# Fitting a nanobody to a bacterial carbonic anhydrase

The surface this nanobody covers is a patch of helices and loops on a bacterial carbonic anhydrase, where charged and polar side chains lie among exposed hydrophobic ones. Nothing here is measured: all structures and outcomes are computed predictions.

Target sequence: MIYDEIDRKMNERTEWVLRRQMGIPNNRKLFVLACMDERLPVEDVLGIGLGDAHIFRNAGGLVTDDVIRSAVLTTRFFGTEEIIIVNHTECGMMSASPDQIMNALQQRVPDLLNGLAVDPLLPEFRLTDMDAYYRWLKMFEDVDQTAEAQIGFLRNHPLIPDHVEIHAYIYEVETGSLRRPHVRLGDRVNTAKAMQQG

Starting nanobody: QVQLQESGGGLVQAGGSLRLSCAASGNISSIYYNGWYRQAPGKEREFVAGITSYKSSYADSVKGRFTISRDNAKNTVYLQMNSLKPEDTAVYYCAAFDDLTQRFYWGQGTQVTVSS

Here is the predicted structure of the unmutated complex.
């Protein structure tokens, strides 16, 4: 278990003095949203180092409510001028449907899903509301189109300052390459037109 | 589920104007974001303008010349293009993002050609 290793090593840290000298505004005026997938070494991939960014990681590298909260704080109060989103190929958020996730949860915790508020301080959001559940979970089909949609969402959010630069990149786990999102003509449009799934 | 159809493209002289329309049909109640994108020959598709219920945004190359708008009663998104330049020549695509399904939908495109 990692806690045993942490307990053994926690008195061996010697670089805290350098880190303490860092301020809350970071050196690059940068906020990064990235997937928490272990194959994505964010600092390495972006060519940034210690003190260069505020880094947020979650399942999928997705603009959730806490990402919005963090982005508002870093851009309006801590001097951040740039947001970089890093999504990746072979993302777990593309590998299952929201219904498959709900089934897995119900097999483990069947009684907890009956009227469960995901945040008890926000009781109007409940897992029995399937539209709210889909919007909360944010499973997606196409990483390039998801990245583009997330730029559009943040760019047009009233709490994100207009001067903030917003860009997205796709990390290809297959090659280790970093690229811009490819918004391909027709690949998902024709499929979506033919699909009528409830 | 969502179908988008662009119209209003054509040939125009530099300095002229065009208004593109994007009519949406199908299950459109969950569309949160609409955008216009363009692709010139031999280039990648690029962002032009985007709109939500809160505000709109523009690429630097078109800011001050193009205006995106929405008419919810007609389920139509517009791109008013003024002071057109030859470098604006491209196929223009409208797009919509459905927040419920997490799907991005595209129109078929409309050609805009700006002659010098």
């Amino acid at each position: 278990m990692i806690y045993d290793e942490i307990d053994r090593k926690m008195n061996e840290r010697t670089e805290w003095v350098l880190r303490r000298q860092m301020g809350i505004p970071n050196n690059r005026k940068l906020f990064v949203l990235a997937c928490m997938d272990e194959r994505l070494p964010v600092e390495d991939v972006l060519g940034i180092g210690l003190g260069d960014a505020h880094i947020f990681r979650n399942a999928g590298g997705l603009v959730t409510d806490d990402v919005i909260r963090s982005a508002v704080l870093t851009t309006r109060f801590f001097g951040t001028e740039e947001i970089i989103i890093v999504n990746h190929t072979e993302c777990g958020m593309m590998s299952a449907s929201p219904d498959q996730i709900m089934n897995a949860l119900q097999q483990r915790v069947p009684d907890l899903l009956n009227g469960l508020a995901v945040d008890p301080l926000l009781p109007e959001f409940r897992l029995t509301d399937m539209d709210a559940y889909y919007r909360w979970l944010k499973m997606f089909e196409d990483v390039d189109q998801t990245a583009e949609a997330q730029i559009g969402f943040l760019r047009n959010h009233p709490l994100i300052p207009d001067h903030v630069e917003i860009h997205a990149y796709i990390y290809e786990v297959e090659t280790g390459s970093l690229r811009r999102p490819h918004v391909r003509l027709g690949d998902r449009v024709n499929t979506a037109k033919a699909m009528q799934q409830g | 589920q969502v179908q988008l159809q662009e119209s209003g493209g054509g040939l125009v002289q530099a300095g002229g104007s065009l208004r593109l329309s994007c009519a949406a049909s199908g299950n459109i109640s969950s569309i949160y974001y609409n955008g216009w994108y363009r692709q010139a020959p031999g280039k990648e598709r690029e962002f032009v303008a985007g709109i939500t219920s809160y505000k709109s945004s523009y690429a630097d190359s078109v800011k001050g010349r193009f205006t995106i708008s929405r008419d919810n009663a007609k389920n139509t998104v517009y791109l008013q293009m003024n002071s057109l330049k030859p470098e604006d020549t491209a196929v223009y695509y409208c797009a919509a993002f459905d927040d419920l399904t997490q799907r991005f939908y595209w129109g078929q495109g409309t050609q805009v050609t700006v002659s010098s």

Numbering is sequential along each chain and follows no antibody scheme. Every residue numbered above 116 belongs to the target.

The binder's third binding loop, CDR3, covers the target from Asp131 to Ala149. CDR1 reaches Arg135, Gly152 and Phe153, while CDR2 gathers around Asn156. The framework also takes part, meeting Glu148, Val183 and Leu185. Each mutant is made from, and compared with, the best design so far, which is initially the starting nanobody.

## p.Phe104His

The binder is altered by p.Phe104His, and its predicted grip on the target loosens. In CDR3, Phe104 rests against Gln145, Glu148 and Ala149 of a target helix. Histidine adds a hydrogen bond to the Gln145 backbone but leaves Glu148. Binder Tyr37 also loses Glu148, and Ser30 its hydrogen bond to Arg135. The new polar contact apparently cannot repay these losses.

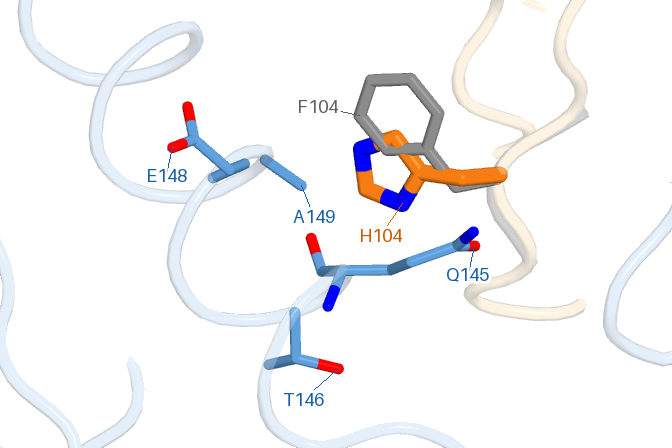
p.Phe104His beside target Gln145, Thr146, Glu148 and Ala149, with the old side chain gray, the new one orange and target residues blue. Each close-up shows one of several predicted models, with close polar atoms joined by dashes; a bond that most other predictions lack is treated as absent in the text.

## p.Phe104Met

If p.Phe104Met is introduced, binding is predicted to stay about the same. Methionine covers the same helix residues as phenylalanine and adds a backbone hydrogen bond with Gln145. A flexible hydrophobic chain thus seems able to replace the ring, though without advantage, so Phe104 stays.

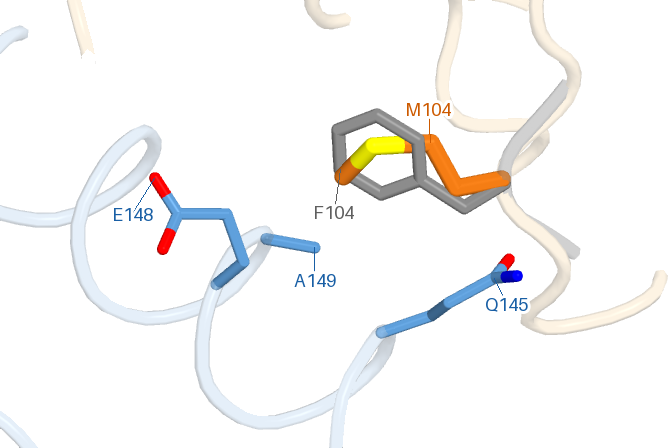
p.Phe104Met with target Gln145, Glu148 and Ala149.

## p.Gly50Ser, p.Ile51Val and p.Phe97Val

Together, p.Gly50Ser, p.Ile51Val and p.Phe97Val are expected to weaken binding. Gly50 and Ile51 in CDR2 only graze target Asn156, while Phe97 in CDR3 lies against Ala149. Valine might be too short to reach Ala149, but the mutant cannot be placed reliably on the target, and no single mutation can be blamed.

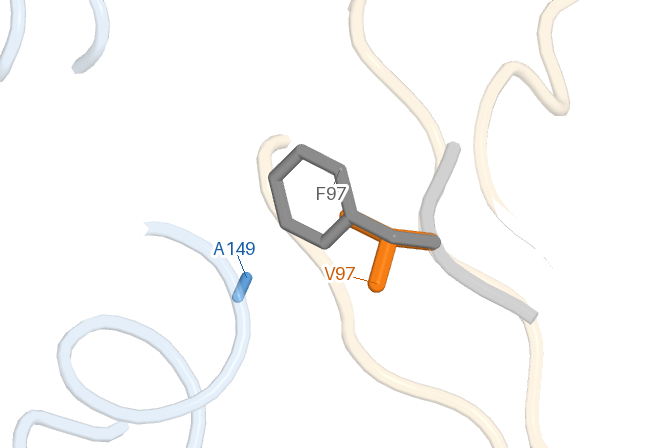
p.Phe97Val near target Ala149.

## p.Leu100Asn, p.Arg103Ser and p.Phe104Ser

Under p.Leu100Asn, p.Arg103Ser and p.Phe104Ser, predicted affinity goes down sharply. Beforehand, Leu100 touches target Asp131, Tyr134 and Arg135, Arg103 forms a salt bridge with Glu141, and Phe104 covers the helix around Glu148. The mutant's position is too uncertain to assign new contacts. Smaller polar side chains plausibly strip CDR3 of both hydrophobic surface and a useful charge.

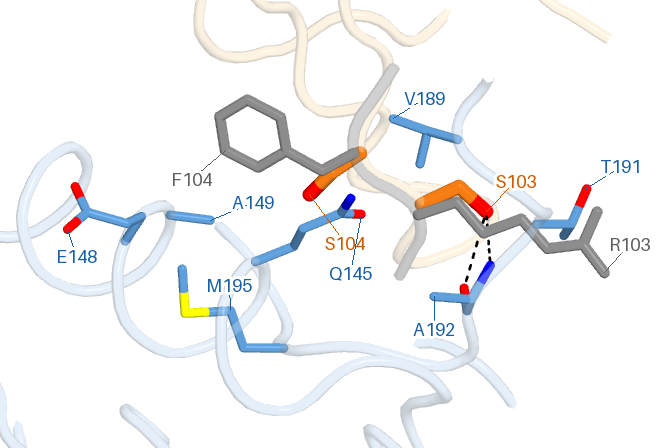
p.Phe104Ser and p.Arg103Ser with target residues including Gln145, Glu148 and Ala149.

## p.Ser56Ala

The p.Ser56Ala mutant is computed to be roughly on par with the best design so far and is not kept. Either side chain at this CDR2 position merely brushes target Asn156, suggesting that the hydroxyl contributes little. Elsewhere, binder Arg103 loses its packing against Glu141 but retains the salt bridge.

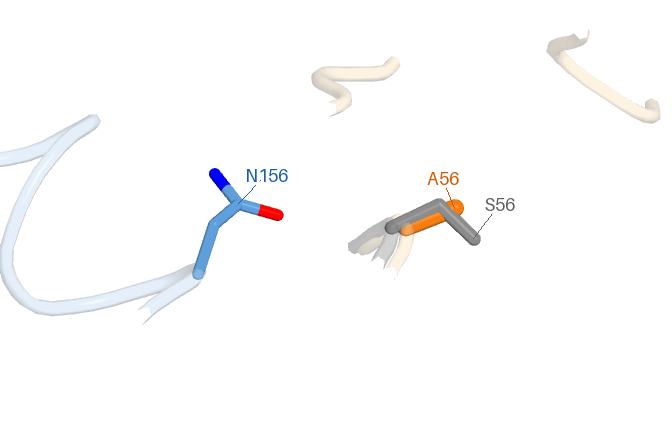
p.Ser56Ala beside target Asn156.

## p.Thr52Ser, p.Asp99Glu and p.Tyr105Phe

The prediction for p.Thr52Ser, p.Asp99Glu and p.Tyr105Phe reads as a probable loss in affinity. Thr52 in CDR2 nestles against target Asn156 and hydrogen-bonds to its backbone. In CDR3, Asp99 pairs with Arg135, while Tyr105 has no lasting target contact. Even conservative changes alter reach and shape, but with no dependable model of this complex, the cause remains open.

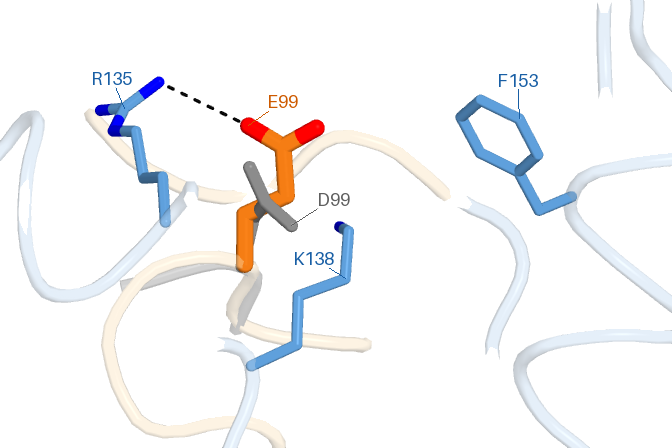
p.Asp99Glu with target Arg135, Lys138 and Phe153.

## p.Phe97Trp

The binder is altered by p.Phe97Trp, and its predicted grip tightens. The larger ring keeps the contact with target Ala149 and extends to Thr146, while binder Phe104 gains a backbone hydrogen bond with Gln145. Fuller coverage of the helix seems to outweigh the loss of the Ser30 hydrogen bond to Arg135 and of Arg103 packing against Glu141. Trp97 is carried forward.

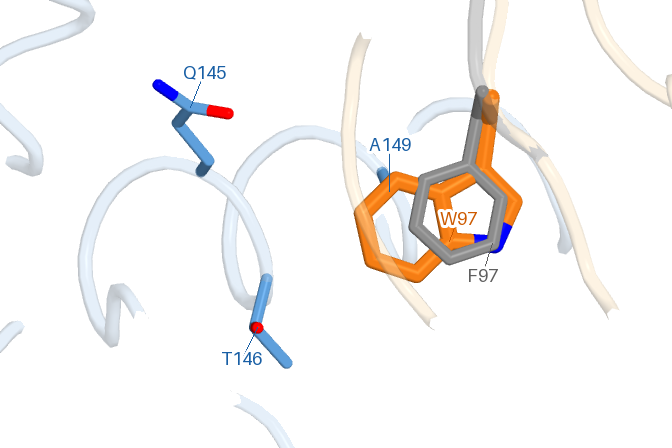
p.Phe97Trp with target Gln145, Thr146 and Ala149.

## p.Gln102Asp

If p.Gln102Asp is introduced, binding is predicted to weaken greatly. Gln102 in CDR3 lies along the target loop of Lys138, Met139 and Phe140. The shorter, charged aspartate abandons that loop and hydrogen-bonds to Thr146, which binder Trp97 no longer touches. Framework Arg45 gains a hydrogen bond to the Arg184 backbone and Phe47 meets Arg155, but these additions apparently cannot replace the lost packing.

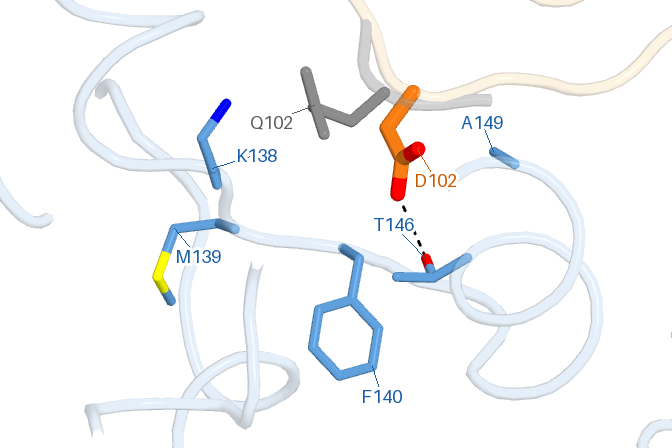
p.Gln102Asp with target Lys138, Met139, Phe140 and Thr146.

## p.Tyr54Leu

The mutation p.Tyr54Leu is expected to weaken binding. Leucine at this CDR2 position still meets target Pro158, as tyrosine does, but neighboring Lys55 loses its packing against His157 and its hydrogen bond to that residue's backbone. Aromatic faces often stack well on proline, which may be why a branched chain serves less well.

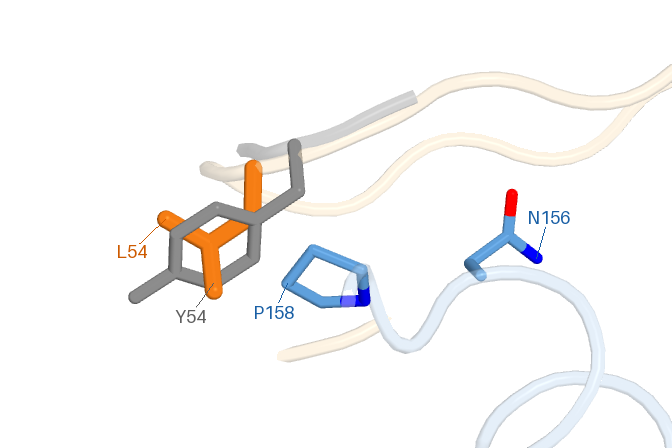
p.Tyr54Leu near target Asn156 and Pro158.

## p.Tyr32Glu, p.Ser57Asn and p.Arg103Leu

Under p.Tyr32Glu, p.Ser57Asn and p.Arg103Leu, computed affinity falls steeply. In CDR1, glutamate gives up tyrosine's contact with target Phe153. In CDR2, Asn57 keeps the Arg155 contact and the backbone hydrogen bond with Asn156, but lacks serine's additional bond to Asn156. Leu103 touches Glu141 and Arg188 yet cannot form a salt bridge. Any of these losses could matter, and a new hydrogen bond from binder Arg45 to the Arg184 backbone does not rescue the mutant.

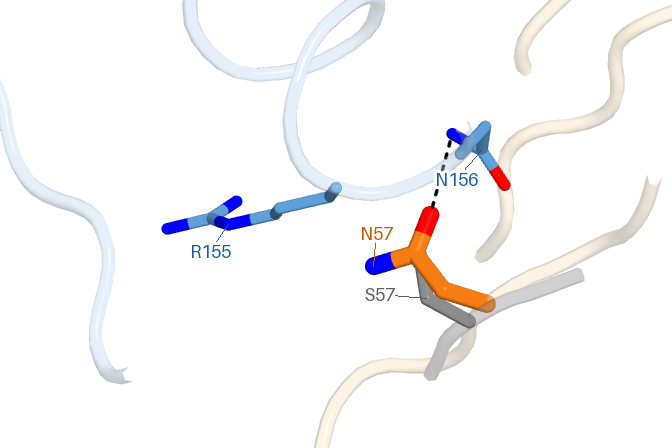
p.Ser57Asn with target Arg155 and Asn156.

## p.Asn34Asp

The p.Asn34Asp mutant is predicted to bind about as well as the best design so far. Neither residue at this CDR1 position holds a persistent contact with the target, which probably explains why the added charge is tolerated. Asn34 stays.

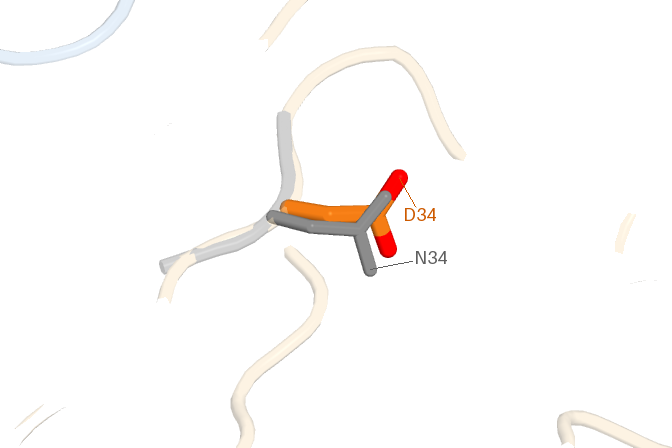
p.Asn34Asp, with no target residue close enough to be drawn.

## p.Tyr32Ile, p.Leu100Ile and p.Arg103Lys

For p.Tyr32Ile, p.Leu100Ile and p.Arg103Lys, the computed verdict is a probable gain in affinity. Each position keeps its target partners: Ile32 lies against Phe153, Ile100 against Asp131, Tyr134 and Arg135, and Lys103 pairs with Glu141. Binder Ser57 loses contact with Arg155, and Phe104 loses its backbone hydrogen bond with Gln145. The contacts do not explain the gain, and the credit cannot be divided. All three mutations are carried forward alongside Trp97.

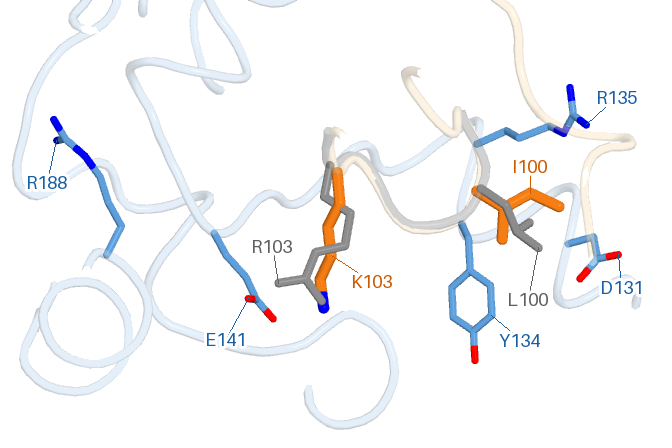
p.Leu100Ile and p.Arg103Lys with target Asp131, Tyr134, Arg135, Glu141 and Arg188.

## p.Ser30Arg, p.Thr52Met and p.Ile100Val

The binder is altered by p.Ser30Arg, p.Thr52Met and p.Ile100Val, and its modelled grip loosens. Where Ser30 in CDR1 only skims target Arg135, arginine forms a salt bridge with Asp131. Val100 keeps isoleucine's partners. Met52 still touches Phe153 and Asn156 but loses threonine's hydrogen bond to the Asn156 backbone.

Elsewhere, binder Tyr33 and Trp97 gain contact with Phe153, and Lys55 bonds to the Arg155 backbone. Added contacts therefore need not mean a better design. The missing bond at position 52 is a suspect, although this mutant does not isolate it.

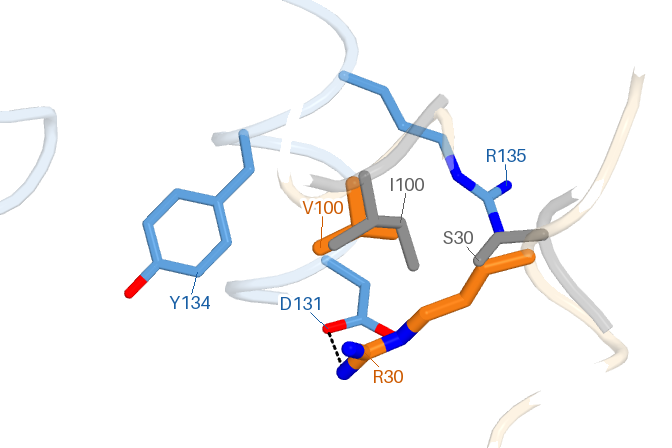
p.Ile100Val and p.Ser30Arg with target Asp131, Tyr134 and Arg135.

## p.Phe104Tyr

If p.Phe104Tyr is introduced, binding is predicted to weaken. Tyrosine meets the same target residues, Gln145, Glu148 and Ala149, so the contacts offer no explanation. Taken with histidine and methionine, the result suggests that this site prefers a nonpolar side chain, perhaps because polar groups are costly to remove from water.

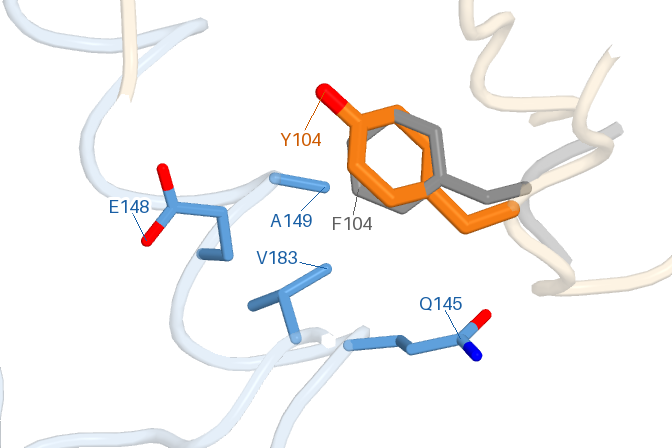
p.Phe104Tyr with target Gln145, Glu148, Ala149 and Val183.

## p.Tyr54Trp

The mutation p.Tyr54Trp is expected to improve binding. Tyrosine rests on target Pro158 alone, whereas tryptophan spans Phe153, His157 and Pro158. Binder Lys55 stops packing against His157, while framework Arg45 settles against Arg184 and bonds to its backbone. The broad indole ring plausibly suits this junction of helix and loop better than tyrosine or leucine does. Trp54 is carried forward.

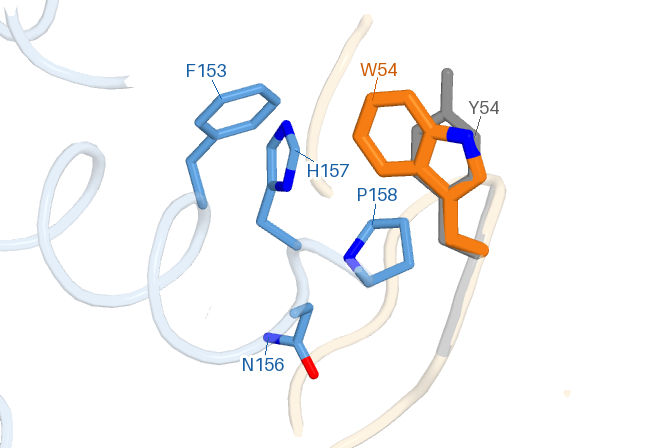
p.Tyr54Trp with target Phe153, Asn156, His157 and Pro158.

## p.Thr52Phe

Under p.Thr52Phe, predicted affinity drops sharply. Phenylalanine keeps threonine's packing against target Phe153 and Asn156 but has no hydroxyl to bond with the Asn156 backbone. Binder Trp54 also loses Phe153 and His157, and Tyr37 loses Val183. The bulky ring probably disturbs its neighbor as well as removing a polar anchor.

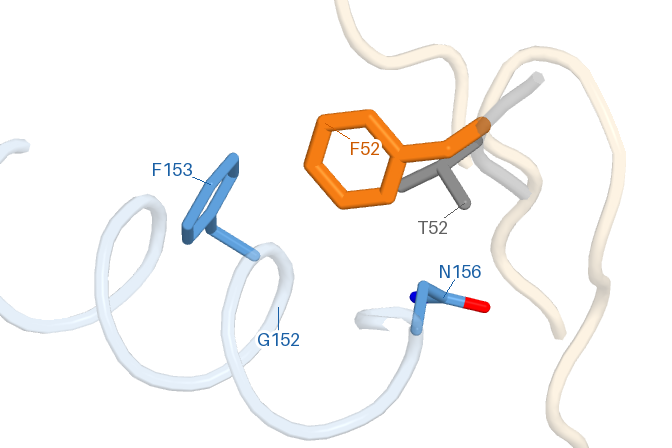
p.Thr52Phe with target Gly152, Phe153 and Asn156.

## The final design

The best design overall carries p.Tyr32Ile, p.Tyr54Trp, p.Phe97Trp, p.Leu100Ile and p.Arg103Lys. It is predicted to bind far better than the starting nanobody, and its interface is modelled with confidence.

Final sequence: QVQLQESGGGLVQAGGSLRLSCAASGNISSIIYNGWYRQAPGKEREFVAGITSWKSSYADSVKGRFTISRDNAKNTVYLQMNSLKPEDTAVYYCAAWDDITQKFYWGQGTQVTVSS

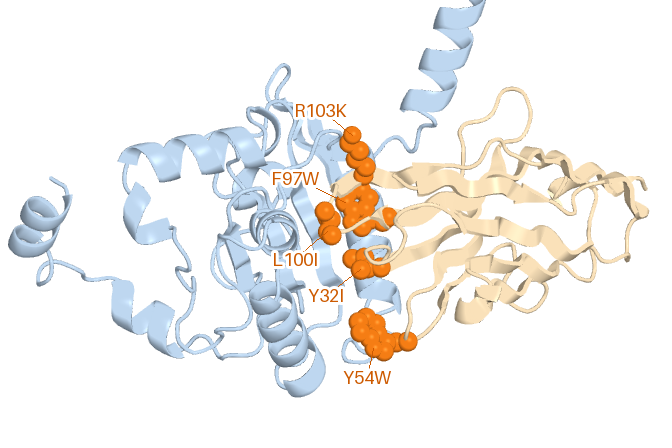
The final complex, with the target pale blue, the binder pale orange and side chains that differ from the start as orange spheres.

## What this target wants from a binder

The predictions favor broad aromatic side chains at binder positions 54 and 97. Tryptophan helps at each as a single mutation, covering target Phe153, His157 and Pro158 from the former and the helix around Thr146 and Ala149 from the latter. Position 104 favors nonpolar phenylalanine or methionine.

They also favor keeping Gln102 along the target loop from Lys138 to Phe140, and Thr52 bonded to the Asn156 backbone. Combined mutants give less direct support for isoleucine at 32 and 100, serine at 57, and a positive charge at 103 opposite Glu141. The final model retains the salt bridges from Asp99 to Arg135 and from Lys55 to Asp162, along with framework contacts at Glu148, Val183 and Leu185, though their individual worth is untested.

The predictions argue against histidine or tyrosine at 104, aspartate at 102, leucine at 54, phenylalanine at 52, and trading several large CDR3 side chains for small polar ones. The changes tried at 34 and 56 make little difference. Extra bulk appears most useful where it extends existing packing and leaves the main polar anchors in place.